Researcher: The surface this nanobody covers on an Alteromonadaceae ferredoxin is mostly loops, with some strand and a little helix.

The target's sequence is: MKHKVKIEPAGLEFEAEEFDSILEAAEKAGIDFPYRCRQGVCTACVCINKNGGKVSYGDMPPVITPDEEEKGYTFCCIGHALSDLVLYHPNIEK

The starting binder, numbered sequentially rather than by an antibody scheme, is: QVQLVESGGGLVQAGGSLRLSCAASGFTGSIIDMAWYRQAPGKEREWVAAISGNFPLARYADSVKGRFTISRDNAKNTVYLQMNSLKPEDTAVYYCNVLIRYPGEGIRDYWGQGTQVTVSA

The two are predicted to dock like this:
């Protein structure tokens, strides 16, 4: 199952298979996407989920506060798109 | 050329505190995040803490949660690590790493030279 991921403000788009993380899907599309740990523990891959799209972390969700979760912080190195997403990250571009 | 200047290391007794600084300069891109790593003798370098350059979000390794606080001053492109309740096992060379987006070019990370922290029993 494929979903469309849009990154604001740059406006780039790529397709993400549900079996790929958002980061893996971006890499397959040739997008230079930031990361460090690939394990959901650091800050480098974090985007803000702007459209209320669904992301699954499976059995290992990131540990964040309720306030951080409400802000829509999305750990793209371990998160899988389950719907079309609009993500915000000012440092991601074509 | 990008320069990362760490400072604030030293010798301290267990239970003491130190504050590390890392000032980044000489770049035209945008900071994605800044992180601290450490490497003890005979061990692999390990991640300690990171703070986002874009969002008010900081993360910590389990071994330092509740004792260390990472913060930043964006006007100075500087990251800090306040280390409280220091233990001998915190003894290591602490390294700053900065992840930078260069518009139209890519993402690069840069390492500082490290600052020694020694915690005596």
């Amino acid at each position: 199952m494929k979903h469309k991921v849009k990154i604001e403000p740059a406006g780039l788009e790529f397709e993400a298979e549900e079996f790929d993380s958002i980061l893996e899907a971006a890499e397959k599309a040739g997008i230079d996407f930031p990361y460090r740990c690939r394990q959901g523990v650091c800050t480098a891959c974090v985007c803000i989920n702007k459209n209320g799209g669904k992301v699954s972390y499976g059995d290992m969700p990131p540990v964040i506060t309720p306030d951080e979760e409400e802000k829509g912080y999305t750990f793209c190195c371990i998160g899988h798109a389950l719907s079309d997403l609009v993500l915000y990250h000012p440092n991601i571009e074509k | 050329q990008v320069q990362l200047v760490e400072s604030g290391g030293g010798l301290v007794q267990a239970g003491g505190s130190l504050r590390l600084s890392c000032a980044a300069s000489g770049f035209t891109g945008s900071i994605i995040d800044m992180a601290w790593y450490r490497q003890a003798p005979g061990k692999e370098r390990e991640w300690v803490a990171a703070i986002s350059g874009n969002f008010p979000l900081a993360r910590y390794a389990d071994s330092v949660k509740g004792r260390f606080t990472i913060s930043r001053d964006n006007a100075k492109n500087t990251v800090y690590l306040q280390m409280n309740s220091l233990k001998p096992e915190d003894t290591a060379v602490y390294y700053c790493n900065v992840l930078i987006r260069y518009p139209g070019e890519g993402i690069r990370d840069y390492w500082g030279q490290g600052t020694q922290v020694t915690v005596s029993a």

Modeller: All structures and binding changes here come from a computational model, not from measurement. Each trial mutates the working design, the best binder so far, and its mutations carry forward only if predicted binding improves.

Researcher: The first trial is D33T/A58L/L99M. In CDR1, D33 forms a salt bridge with target R36 and hydrogen bonds to target T43 and A44. L99 in CDR3 rests against that arginine, while A58 has no steady partner. Is binding unchanged?

Modeller: No, predicted binding goes down. T33 keeps the bond to target T43 and M99 reaches target A44, while L58 stays clear of the interface. Nothing replaces the charge pairing with target R36, a likely cost.

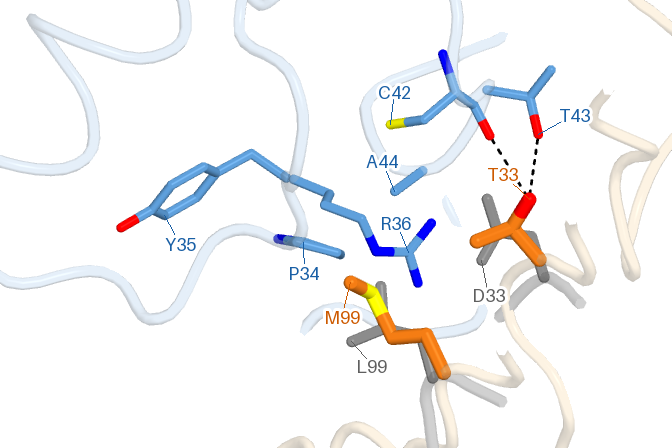
D33T and L99M near target R36, T43 and A44, with old side chains gray, new ones orange and target residues blue. Throughout, dashed lines are the polar contacts of just the one model drawn; the text counts only contacts that most of the models share.

Researcher: Next is A50L/N54M/I107N. In CDR2, A50 grazes target T43 and N54 hydrogen bonds to target N91. I107 in CDR3 lies against target D32 and P34. How does this compare with the working design?

Modeller: It probably underperforms. L50 meets target T43 and M54 spreads over target H89, P90 and N91, but N107 gives up target D32, and binder D33 loses its hydrogen bonds to target T43 and A44. The larger residue at 50 may disturb that polar cluster.

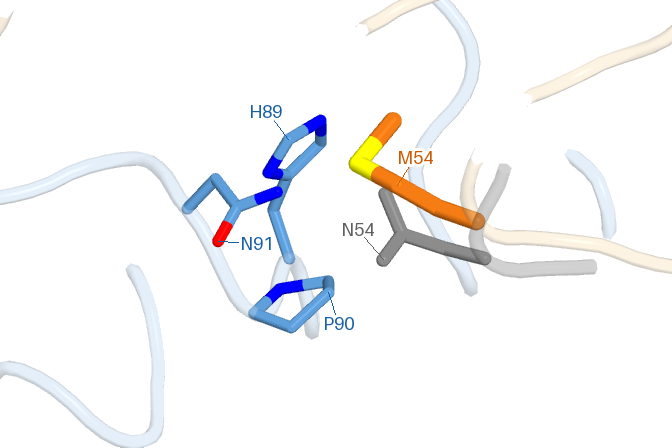
N54M beside target H89, P90 and N91.

Researcher: In F55L/R101K/G104V, CDR2's F55 starts against target I48, Y73 and Y88. In CDR3, R101 pairs with target E93, which G104's backbone also bonds to. How is the interaction altered?

Modeller: It is predicted to be diminished. L55 misses target Y88, and both links to target E93 disappear. Leucine plausibly covers this hydrophobic patch less well than a ring, though the mutations cannot be separated.

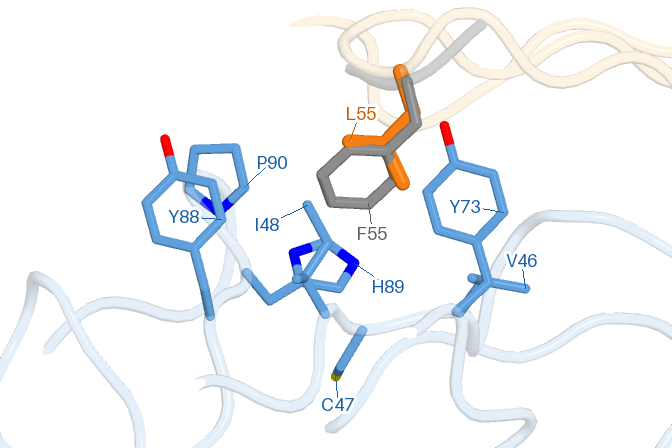
F55L among target I48, Y73 and Y88.

Researcher: I32H/A50N changes the CDR1 isoleucine touching target P34 and N91, and the alanine near target T43. Would it outcompete the working design?

Modeller: No, plausibly it would lose. H32 bonds to the backbone of target A44 and N50 to target T43, but binder D33 and R59 lose bonds to the target backbone. The new polar groups seem to displace existing interactions.

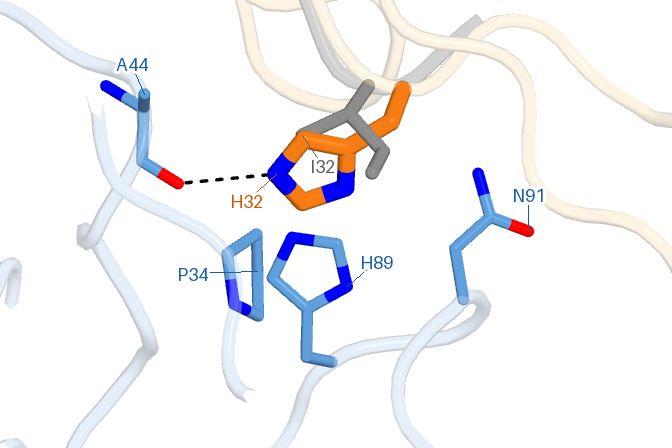
I32H with target P34, A44, H89 and N91.

Researcher: D33Q/L99D replaces the aspartate and leucine that both contact target R36. Does it leave binding unchanged?

Modeller: Yes, predicted binding is about the same, so the working design stays. Q33 hydrogen bonds to target T43 and A44, while D99 takes over the salt bridge. That suggests target R36 accepts its acidic partner from either loop.

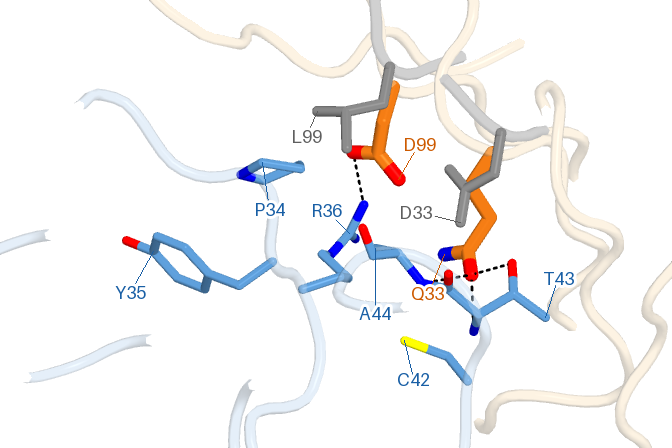
D33Q and L99D around target R36, T43 and A44.

Researcher: Consider F55M/L57W/I107L. F55 sits by the target's tyrosines, CDR2's L57 lies on target T43, V46, E68 and Y73, and I107 covers target P34. How does it measure up?

Modeller: It probably underperforms by a wide margin. The model cannot place it reliably, so contacts offer no explanation. Tryptophan may be too bulky at 57, or the ring may be missed at 55.

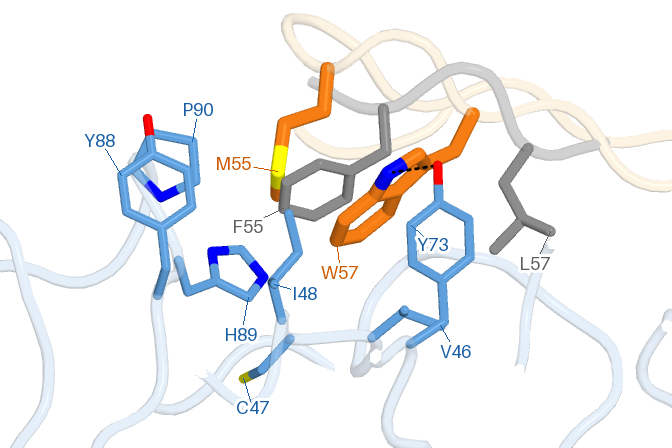
L57W and F55M with target V46, I48, Y73 and Y88.

Researcher: What does I32S/L57P/G104E do to the interaction? It changes the residues meeting target P34, V46 and E93, respectively.

Modeller: The predicted interaction is greatly diminished, with no trustworthy pose. As possibilities, serine removes hydrophobic surface, proline can distort CDR2, and glutamate puts negative charge near target E93.

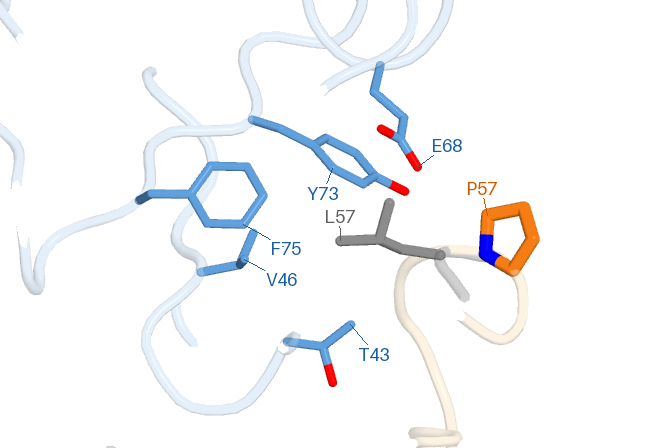
L57P with target T43, V46, E68, Y73 and F75.

Researcher: L99D/Y102F/G104L is all in CDR3. L99 touches target R36, Y102 brushes target E93, and G104 bonds to that glutamate. Would this variant win the target from the working design?

Modeller: No, it would be expected to lose. D99 pairs with target R36, L104 keeps the backbone bond, and F102 has no steady partner. With D33 still present, the neighbouring acids may compete for the arginine, but the contacts do not settle it.

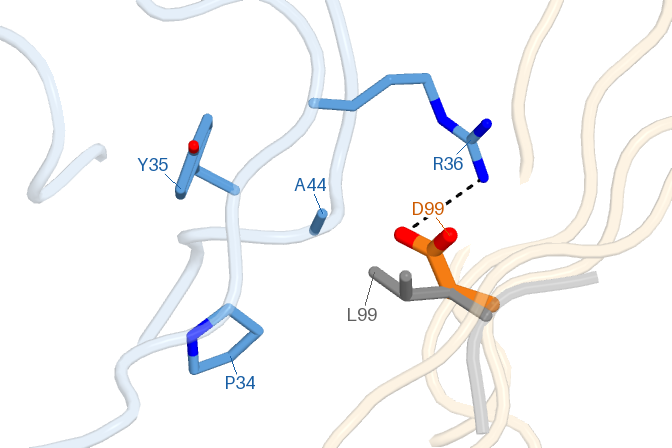
L99D near target Y35, R36 and A44.

Researcher: Now F55A/L99I/G106E. F55 covers target I48, Y73 and Y88, L99 meets target R36, and CDR3's G106 just skims target D32. Does binding stay the same?

Modeller: No, modelled binding goes down. I99 and E106 keep similar contacts, but A55 reaches only target Y73, and binder R101 loses its salt bridge. Leaving the hydrophobic patch largely uncovered is a likely cause.

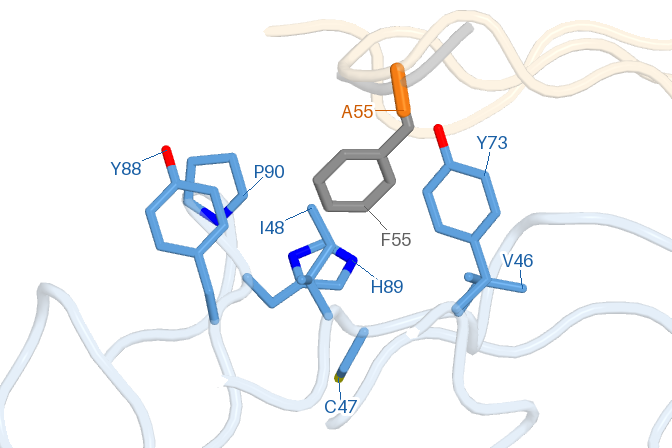
F55A facing target I48, Y73 and Y88.

Researcher: In S30K/N54E/L57Y, CDR1's S30 starts at the edge of target N91, N54 bonds to that residue, and L57 lies across target T43, V46, E68 and Y73. How does it compare?

Modeller: It probably outperforms the working design and so replaces it. Y57 adds contact with target F75 and a hydrogen bond to target E68. E54 retains the bond to target N91, which K30 only grazes. The ring's broader coverage is a plausible reason, and the gain comes despite binder G104 losing its bond to target E93.

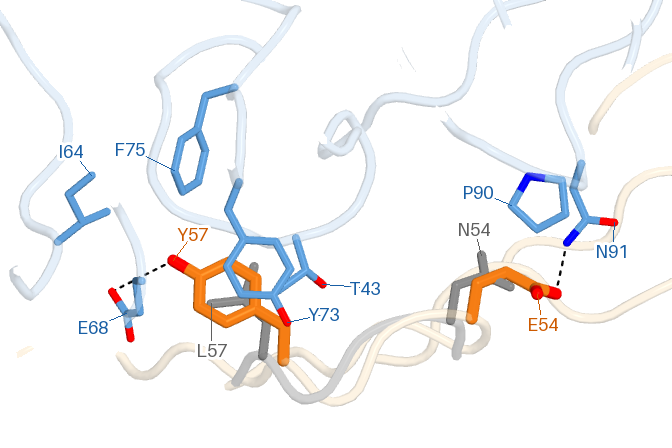
L57Y and N54E with target E68, Y73, F75, P90 and N91.

Researcher: Then comes S52L/G53R/Y57F, all in CDR2. S52 lightly touches target T43, G53 has no steady partner, and Y57's hydroxyl bonds to target E68. What happens to the interaction?

Modeller: It is predicted to be enhanced, and these mutations carry forward. L52 settles against target T43 and V46, R53 makes no steady contact, and F57 keeps the ring's packing. The hydroxyl appears dispensable, and the leucine probably extends the hydrophobic contact.

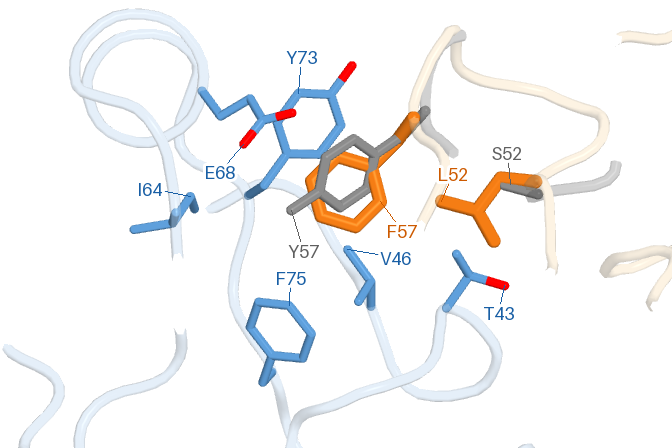
Y57F and S52L by target T43, V46, Y73 and F75.

Researcher: Take F55N/R59L/I107R. F55 now also reaches target H89 and P90. R59 in CDR2 lies along target V41 to T43, bonds to target V63's backbone and pairs with target E68. I107 covers target D32 to P34. Would the variant outcompete the working design?

Modeller: No, plausibly it would lose heavily, and its pose is too uncertain to read. It makes hydrophobic positions polar and removes a charged anchor, any of which could be responsible.

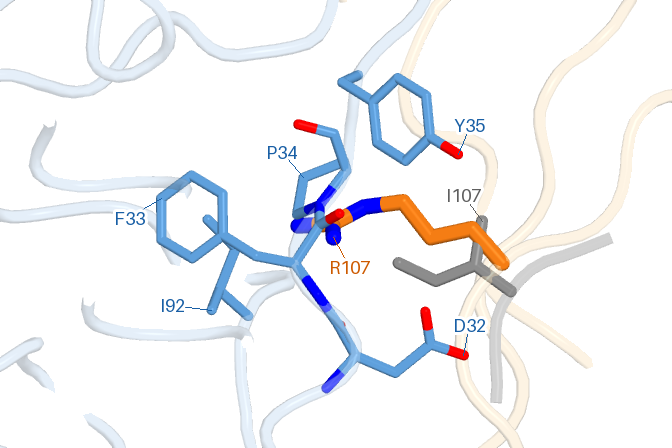
I107R near target D32, F33 and P34, with the variant laid onto the earlier design's pose.

Researcher: What about K30S/R53W/F57L? K30 now forms a salt bridge with target E93, R53 has no steady partner, and F57 reaches target F75. Is binding unaffected?

Modeller: No, computed binding drops. S30 cannot make the salt bridge, L57 falls short of target F75, and W53 finds no partner. This fits a benefit from the lysine, the ring or both.

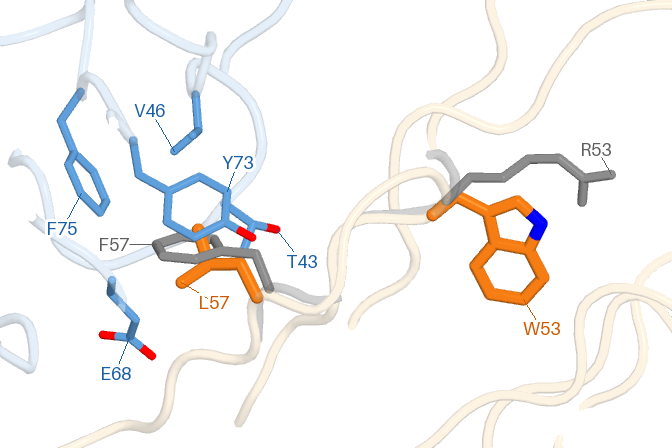
F57L and R53W, with target T43, V46, Y73 and F75 drawn.

Researcher: I32T/N97L alters the isoleucine on target P34 and the CDR3 asparagine that hydrogen bonds to target R36. How does it fare against the working design?

Modeller: It probably does far worse, and no dependable pose emerges. Leucine's side chain cannot accept a hydrogen bond from arginine, and threonine offers proline less hydrophobic surface, so either might contribute.

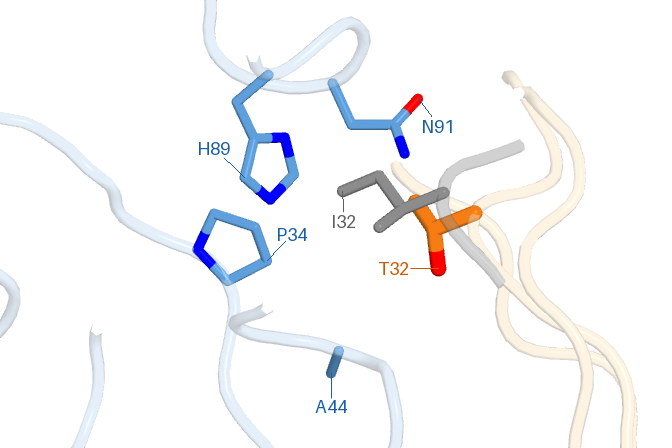
I32T near target P34, A44 and N91.

Researcher: D33I/F55M/N97I replaces polar partners of target R36, along with the ring against target I48, Y73 and Y88. How does the interaction respond?

Modeller: It is predicted to be severely diminished, again without a reliable pose. Surrounding a charged arginine with hydrophobic groups is probably costly, and the loss of F55 may add to that.

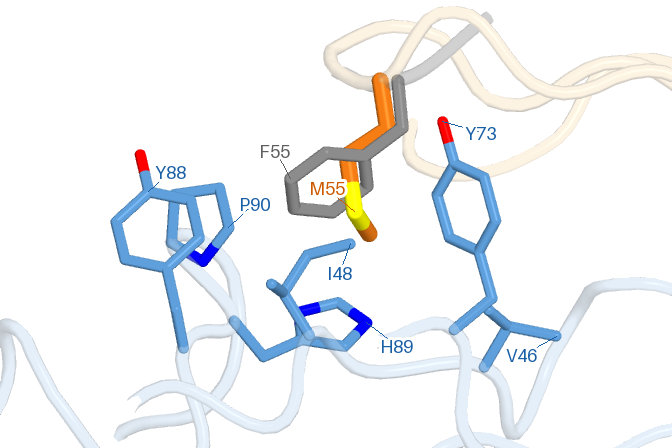
F55M with target I48, Y73, Y88 and P90.

Researcher: In E54L/R101P, E54 starts against target P90 and bonds to target N91, while R101 bonds to the backbone of target E93 and K94. Would this outcompete the working design?

Modeller: Yes, plausibly it would, and it becomes the working design. L54 lies on target P90 and N91 without the hydrogen bond, and P101 only brushes target N91. Leucine may suit the target's proline, and P101 may stiffen CDR3. The contacts do not really explain the gain, especially as M54 appears in a variant predicted to be weaker.

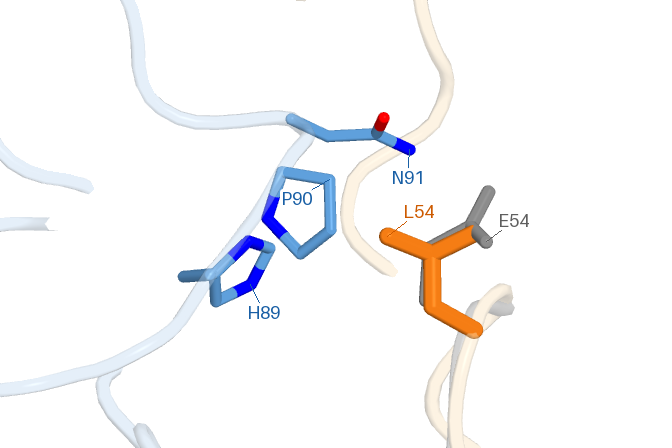
E54L beside target H89, P90 and N91.

Researcher: Which design is best overall?

Modeller: That one, carrying S30K/S52L/G53R/N54L/L57F/R101P relative to the start. Its predicted binding is far better than the starting binder's, and its modelled interface is confident.

Its sequence is: QVQLVESGGGLVQAGGSLRLSCAASGFTGKIIDMAWYRQAPGKEREWVAAILRLFPFARYADSVKGRFTISRDNAKNTVYLQMNSLKPEDTAVYYCNVLIPYPGEGIRDYWGQGTQVTVSA

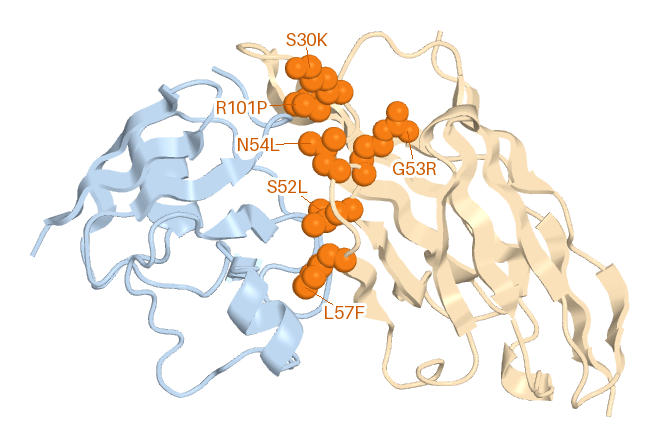
The whole final complex, with the target pale blue, the binder pale orange and side chains that differ from the start as orange spheres.

Researcher: So what does this target want from a binder?

Modeller: The predictions favor a hydrophobic CDR2, with F55 against target I48, Y73 and Y88, phenylalanine or tyrosine at 57 reaching target F75, L52 on target V46, and L54 on target P90. They also favor an acidic partner for target R36, supplied by binder D33 with polar support from N97, and hydrogen bonds to target T43 and A44. Binder I32 and I107 cover target P34, while R59 and K30 pair with target E68 and E93.

Mutations always come in groups here, so individual roles remain inferences. The predictions argue against removing the ring at 55, putting tryptophan or proline at 57, enlarging A50, making 32 or 107 polar, and making 33 or 97 hydrophobic.